# Shaping a minibinder for a streptococcal 8-oxo-dGTP diphosphatase

The target is an 8-oxo-dGTP diphosphatase from Streptococcus, a type of enzyme that breaks down oxidized nucleotides.

Target sequence: MSKNHFKLYAAVFPIIQDQNGNILLHRRQNTGYMDGFWDLAGTGHIDPNETATEALIRECQEELGIEIQAEALELIHTVHRTGQEDDFPYIYLYFKVSDFNGKPQIMEEKKNAELVWFAPDHLPDLMIEDRKIAILKALAGTIYQEWRT

Starting binder, 84 residues: SKFRQQLESVKAKLEALLANPSDSEATKAEIQKLKDQIIELNKEWWRKNGVFPNGDYDVEDFSPEAKEELAMLVEQTEMVRKLL

Predicted starting complex, target first:
């Protein structure tokens, strides 16, 4: 008899920085989730039979039209998000993106209103709060946090 | 519904703030409180409509009622953005 183990969802979050340390964000639209708020660009869920870095590479190509090599990715921050009974638990994996090919652009115009670089000390007020906290902690060298919603 | 009443209440308060701009600390605190209320109403809307955190849905697949409510939430988010 095998036991069912607790399961949670996994999502990947690229912290894409330019040469000045500015972070690439997009404003969500027409997604049903936090529409009108700023979020990291190129985020998404890990699909079946996919590693975290494969998911991040895929999401960045699909949303931004950029090509990232796995060697350019560094896991710098992890969040264990656990919710109430009517919510879903997550592991969030934040990767620093040290290099990429192409110019980031909105590839899914229906779902992305704007794509803008922001200085990390001037992140927008209408940003998804747990993203803002995670970015700032990650850049400060914190490698792990727990979030209870 | 209670949810619709809350949406209308938040909208009315935002309209009043836009009509009477102020840099007072009381006004700034009110704007932040309304932003928090919009976030809580978004969470309720997600629960009502089966939306996962971090989801990426085709909005056209939601019911007409759900789409109308979502449009109100987006409008109110834009109003907060203008006030900030």
């Amino acid at each position: 008899m095998s036991k069912n183990h607790f399961k949670l969802y996994a999502a990947v979050f690229p912290i894409i920085q330019d040469q000045n340390g500015n972070i690439l964000l997009h404003r969500r639209q027409n997604t049903g989730y936090m529409d009108g708020f700023w979020d990291l660009a190129g985020t998404g869920h890990i699909d079946p039979n996919e590693t975290a870095t494969e998911a991040l590479i895929r999401e960045c190509q699909e949303e931004l039209g950029i090509e990232i090599q796995a060697e350019a990715l560094e896991l710098i921050h992890t969040v264990h998000r656990t919710g109430q009974e009517d919510d879903f638990p997550y592991i969030y994996l934040y990767f620093k993106v040290s290099d990429f090919n192409g110019k980031p652009q909105i590839m899914e115009e229906k779902k992305n209103a704007e794509l803008v670089w922001f200085a990390p000390d001037h992140l927008p007020d209408l940003m998804i709060e747990d993203r803002k906290i995670a970015i700032l902690k990650a850049l400060a060298g914190t490698i792990y946090q727990e979030w209870r919603t | 519904s209670k949810f619709r009443q809350q949406l209308e209440s938040v909208k009315a308060k935002l309209e009043a703030l836009l009509a009477n701009p102020s840099d007072s600390e009381a006004t700034k605190a009110e704007i932040q409180k309304l932003k928090d209320q919009i976030i809580e109403l978004n969470k309720e809307w997600w629960r009502k409509n089966g939306v996962f955190p971090n989801g990426d849905y085709d909005v056209e697949d939601f019911s007409p009622e759900a789409k109308e409510e979502l449009a109100m939430l987006v409008e109110q988010t834009e109003m907060v953005r203008k006030l900030l």

The site on the target spans strand residues such as Y9, F37 and Y90, a loop running from N30 to D35, and other loop residues including F88, K111 and L126. The binder faces it with its second helix, its third helix and the loop between them.

Every structure and binding outcome here is computed, with nothing measured in a lab. Each candidate mutates the binder and is compared with the best design so far.

## 1. L70F

Problem: What does L70F, in the third helix, do to binding?

Solution: Predicted binding is much weaker. Leucine only grazes target G32 and D35, while phenylalanine rests against both, but binder W45 loses its contact with G32. The ring may be displacing a neighbor.

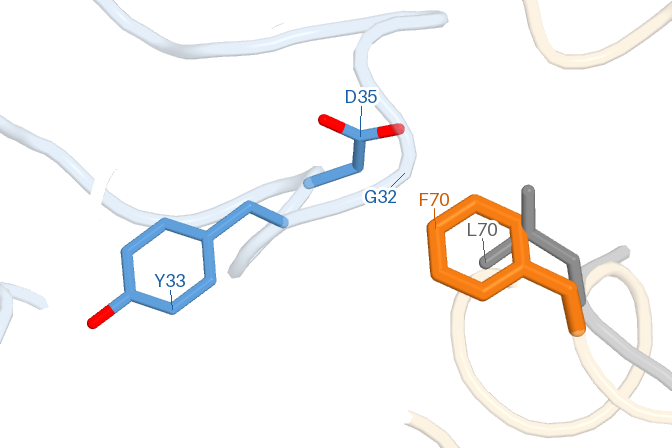
L70F beside target G32, Y33 and D35, with the old side chain gray, the new one orange and target residues blue. The close-ups each come from a single predicted structure, whose polar contacts are dashed; some don't hold up in repeat predictions, and the text doesn't count them.

## 2. R81Y

Problem: How does R81Y fare in the third helix?

Solution: It is predicted to destabilize the complex severely. Arginine touches target L126 and sits near the like-charged R27. Tyrosine contacts both and hydrogen-bonds to target W38 and the G36 backbone, and binder N42 reaches target M34. However, binder W46, P53 and G55 lose hydrogen bonds, suggesting that the local gains shift the wider interface.

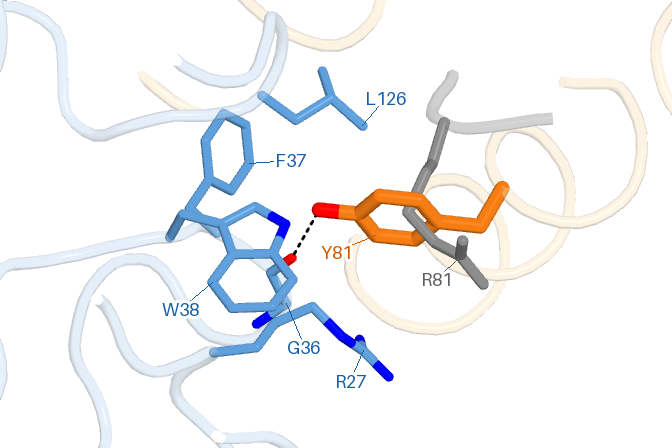
R81Y with target R27, G36, F37, W38 and L126.

## 3. F62L

Problem: What follows from F62L in the connecting loop?

Solution: Predicted binding is reduced. Phenylalanine just brushes target G32, and leucine makes no lasting contact. So small a change explains little, though the ring might support the loop's shape.

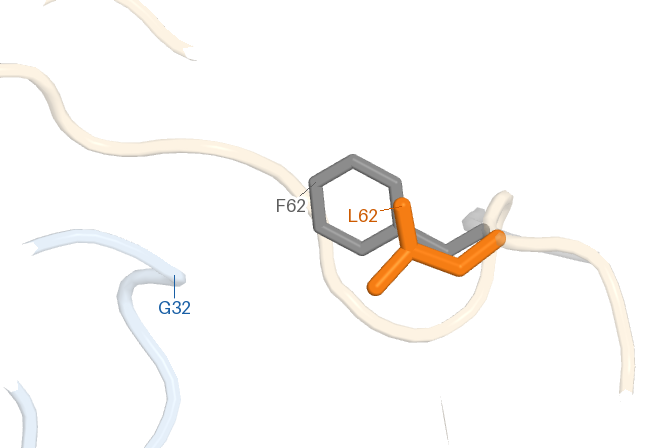
F62L near target G32.

## 4. T77Y

Problem: What happens with T77Y in the third helix?

Solution: The mutation is predicted to be highly damaging. Threonine nestles against target G36, F37 and L126. Tyrosine keeps only F37, although binder V74 gains contact with target D35. The space probably suits a compact side chain.

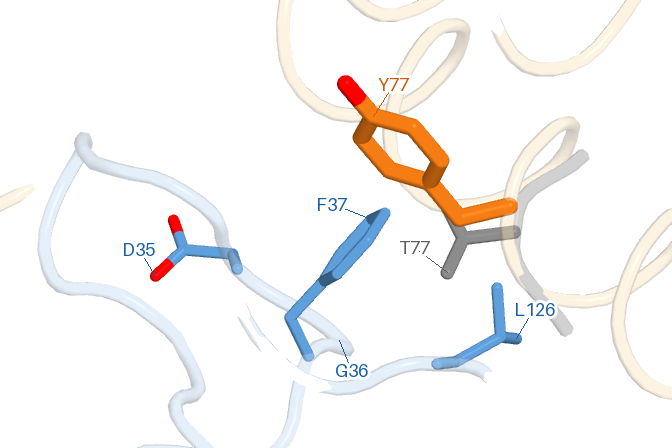
T77Y with target D35, G36, F37 and L126.

## 5. W45Y + W46Y

Problem: How does the second helix respond to W45Y + W46Y?

Solution: Predicted binding is far weaker. Binder W45 lies against target G32, while W46 hydrogen-bonds to the G32 backbone and touches target Y33 and M34. With both tyrosines, the binder cannot be placed reliably, and neither mutation can be singled out.

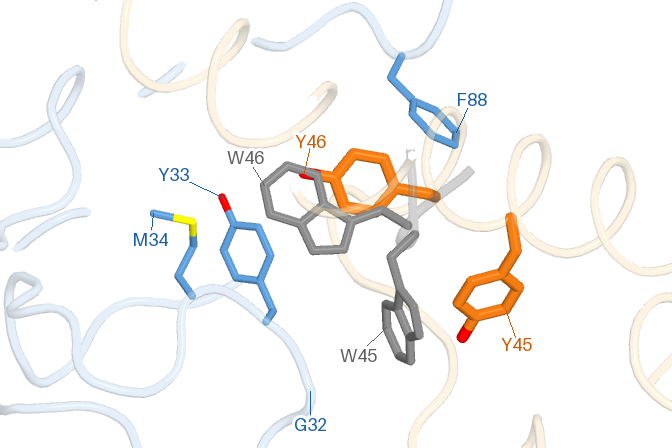
W45Y + W46Y with target G32, Y33, M34 and F88.

## 6. D56I

Problem: What is the effect of D56I in the loop?

Solution: Predicted binding is sharply reduced. Aspartate forms a salt bridge with target K111, despite lying near the acidic E63 and E108. Isoleucine cannot make that bridge, a plausible reason why the modelled arrangement becomes uncertain.

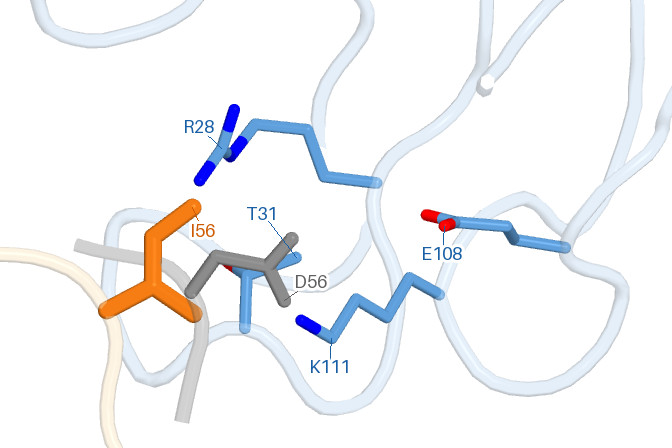
D56I with target R28, T31, E108 and K111.

## 7. I39L + L70F

Problem: What comes of I39L + L70F, in the second and third helices?

Solution: The pair is predicted to destabilize the complex greatly. Binder I39 originally meets target F37, and L70 skims G32 and D35, but this candidate has no dependable position on the target. L70F alone is already predicted to be very costly, so we learn little about I39L.

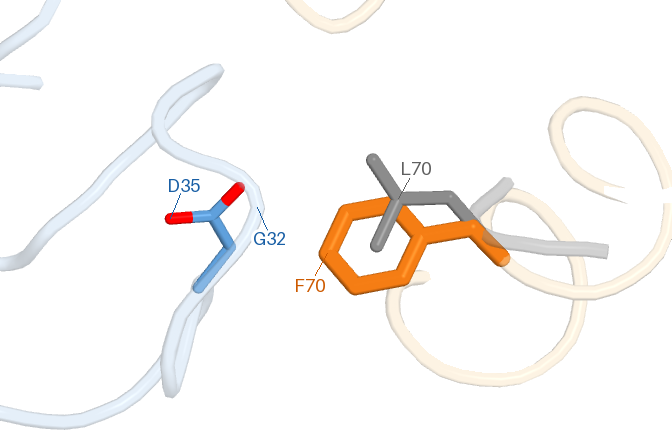
The L70F mutation beside target G32 and D35.

## 8. R47E + Y57F

Problem: Where does R47E + Y57F, in the second helix and loop, leave the design?

Solution: Predicted binding is much weaker. Binder R47 touches target D86, and the Y57 backbone hydrogen-bonds to target T31 and K111. The candidate's placement is uncertain. Glutamate could repel D86, but the pair does not isolate that effect.

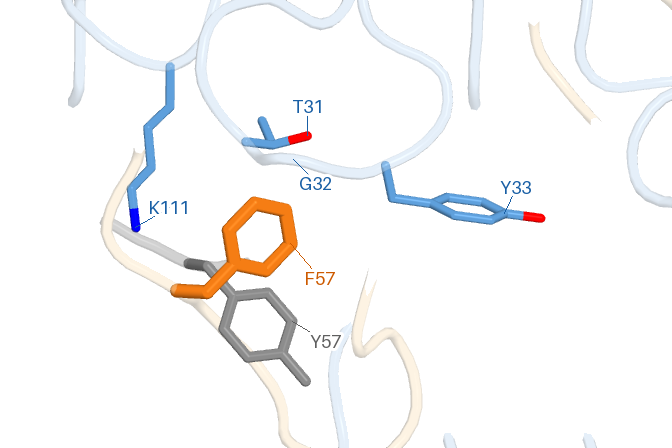
The Y57F mutation with target T31, G32, Y33 and K111.

## 9. I39L + Y57I

Problem: How does I39L + Y57I fare, again in the second helix and loop?

Solution: It is predicted to be severely damaging. Binder L39 keeps target F37 and adds M34. But I57 loses the backbone bonds to target T31 and K111, retaining only a faint touch on T31. Binder N54 also loses packing against target Y92, and G55 its bond to target R28. The loop appears to be unseated, though either mutation could contribute.

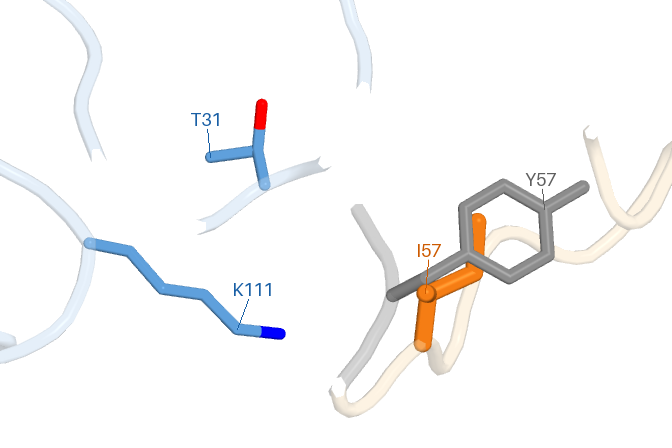
The Y57I mutation with target T31 and K111.

## 10. V74R

Problem: What does V74R do in the third helix?

Solution: Predicted binding is weaker. Valine hardly reaches target D35, whereas arginine leans on it and hydrogen-bonds to target N30. These added contacts do not explain the result.

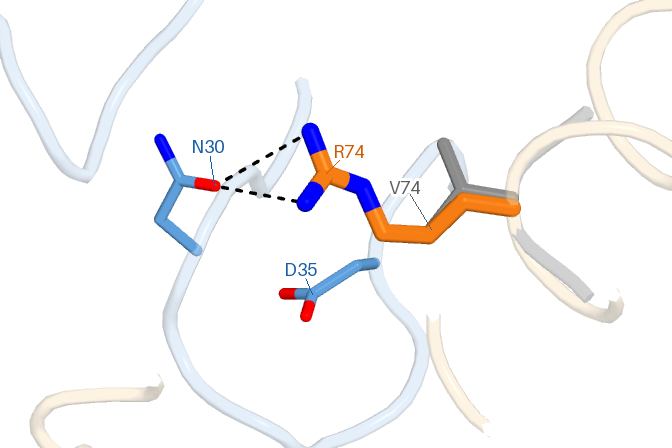
V74R beside target N30 and D35.

## 11. D58I

Problem: How does the loop respond to D58I?

Solution: The mutation is predicted to destabilize the complex. Aspartate has only a glancing contact with target K111, and isoleucine has no stable partner. Neighboring binder Y57 also loses its backbone bond to K111, so aspartate may help position the loop.

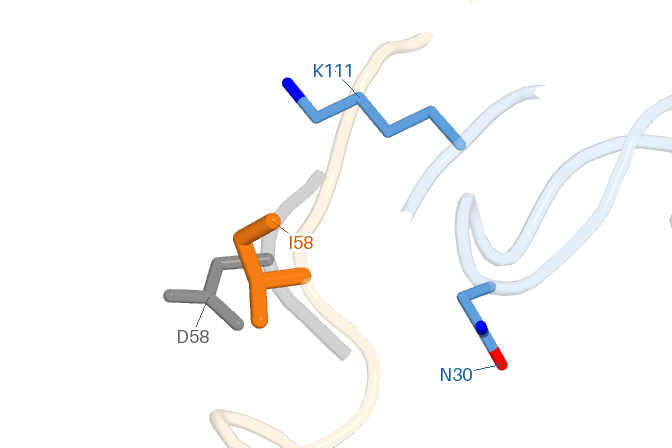
D58I near target N30 and K111.

## 12. R47Y

Problem: What follows from R47Y in the second helix?

Solution: Predicted binding is essentially unchanged. Arginine touches target D86, while tyrosine makes no persistent target contact. That interaction seems dispensable, and the starting binder remains the best design so far.

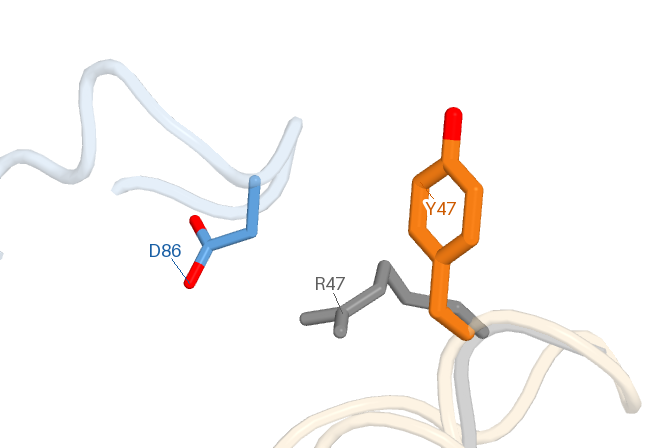
R47Y near target D86.

## 13. I39T + W46Q

Problem: What happens with I39T + W46Q, both in the second helix?

Solution: Predicted binding is improved. Binder T39 only skims target M34 and F37, where isoleucine pressed against F37. Q46 keeps target Y33 but gives up tryptophan's M34 contact and G32 hydrogen bond. Meanwhile, binder N42 settles against M34. Smaller side chains may let the helix sit differently, but neither earns the credit alone. Both mutations carry forward.

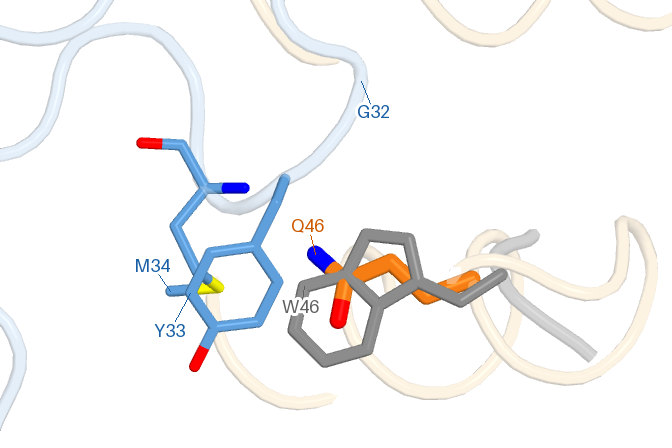
The W46Q mutation with target G32, Y33 and M34.

## 14. Q46R + F52I

Problem: What is the effect of Q46R + F52I, in the second helix and loop?

Solution: Predicted binding is reduced. Binder R46 still touches target Y33 but brings a positive charge near the target's R81. I52 retains target F88 while losing phenylalanine's contact with target Y9. Repulsion, lost packing or both could be responsible.

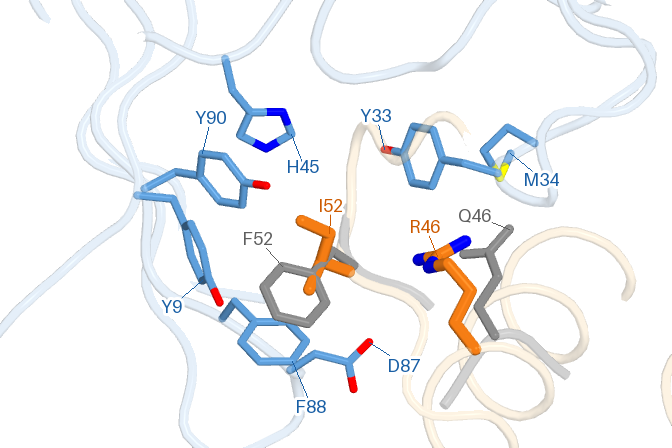
Q46R + F52I with target residues including Y9, Y33, F88 and Y90.

## 15. F52M

Problem: How does F52M fare in the loop?

Solution: It is predicted to be advantageous. Methionine touches target Y9 and F88, just as phenylalanine does, so the contacts alone do not explain the gain. Its flexible, unbranched chain may fit these rings better. F52M joins I39T + W46Q in the best design so far.

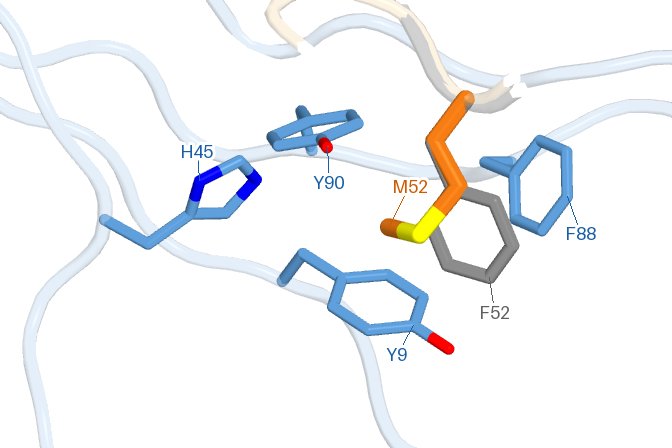
F52M with target Y9, H45, F88 and Y90.

## 16. Y57F + R81Q

Problem: What comes of Y57F + R81Q, in the loop and third helix?

Solution: Predicted binding is weaker. Binder F57 preserves the backbone bonds to target T31 and K111. Binder R81 by now touches target R27 and L126 and forms a salt bridge with E114, while glutamine keeps only L126. Binder D56 loses packing against target K111, although D58 gains a salt bridge to target K110 and V74 meets target D35. Losing the E114 bridge is a plausible cause, but Y57F is not cleared.

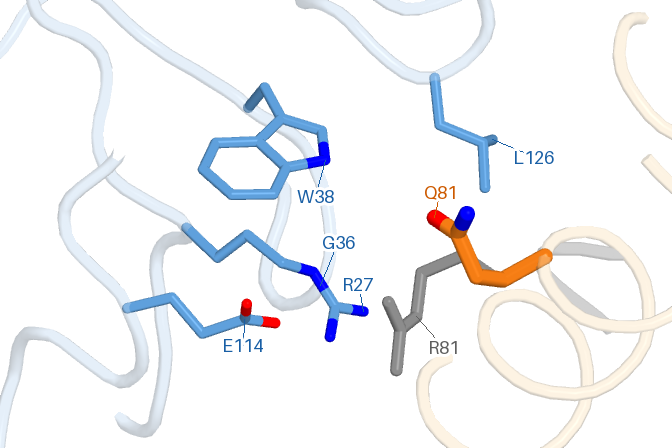
The R81Q mutation with target R27, G36, W38, E114 and L126.

## 17. W45Y

Problem: What does W45Y do on its own in the second helix?

Solution: It is predicted to be tolerated, with about the same outcome. Tyrosine has less contact with target G32 than tryptophan, but binder F62 and L70 close in on G32, and binder I38 meets target F37. These neighbors may compensate. W45 stays.

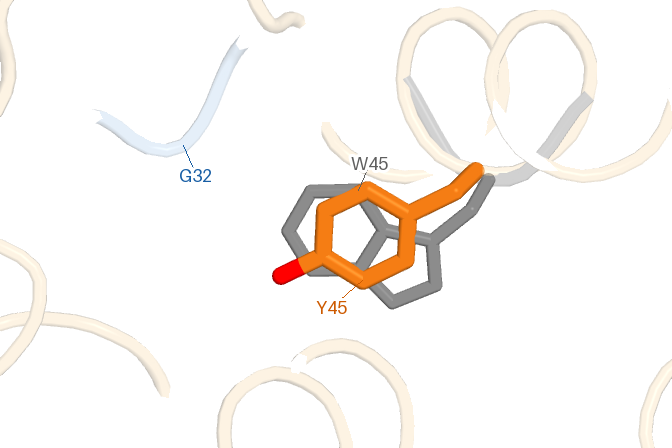
W45Y beside target G32.

## 18. Q46F + L84F

Problem: Where does Q46F + L84F, in the second helix and at the binder's end, leave the design?

Solution: Predicted binding is greatly reduced. Binder F46 keeps target Y33, while F84 keeps target D125 but loses leucine's contact with L126. Binder R81 also loses L126, K35 trades its hydrogen bond to the D125 backbone for a salt bridge, and I38 gains target F37. Poorer packing around L126 may matter, though the mutations cannot be separated.

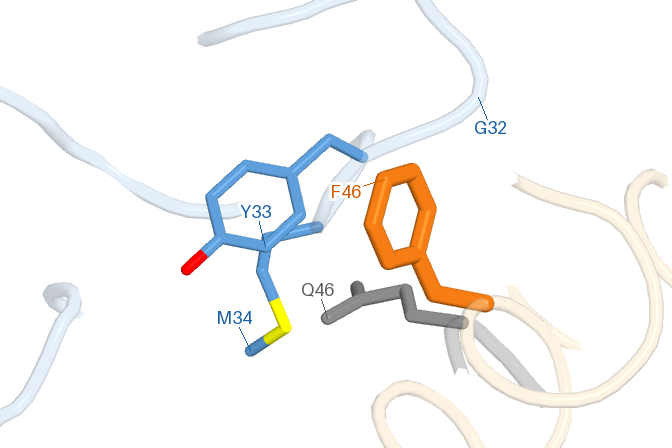
The Q46F mutation with target G32, Y33 and M34.

## The resulting design

The best design overall is candidate 15, carrying I39T + W46Q + F52M. Its predicted binding is much stronger than the starting binder's, and its interface is modelled with confidence.

Final sequence: SKFRQQLESVKAKLEALLANPSDSEATKAEIQKLKDQITELNKEWQRKNGVMPNGDYDVEDFSPEAKEELAMLVEQTEMVRKLL

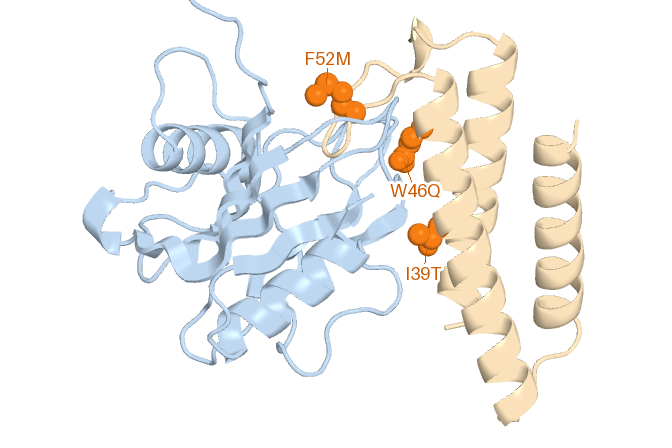
The final complex, with the target pale blue, the binder pale orange and side chains that differ from the start shown as orange spheres.

## What this target wants

The predictions favor a well-seated binder loop. M52 offers a flexible hydrophobic chain to target Y9 and F88, while P53 sits among target Y33, R81, F88 and Y90. Polar N54 hydrogen-bonds to target Y92 and R131, and acidic D56 pairs with target K111. The backbones of binder P53, G55 and Y57 add hydrogen bonds, with F62 and D58 possibly supporting the loop.

On the second helix, the predictions favor polar T39 and Q46 as a pair, with N42 against target M34. Position 45 accepts either tryptophan or tyrosine in this setting, and position 47 seems to need no target contact.

Around target L126, they favor compact T77, aliphatic V80 and L84, and arginine at binder position 81, within reach of target E114.

They disfavor aromatic rings at binder positions 70, 77 and 81, arginine at 74, leucine at 62, and isoleucine in place of either loop aspartate. Extra local contacts are no guarantee of stronger predicted binding, especially when existing hydrogen bonds are lost elsewhere.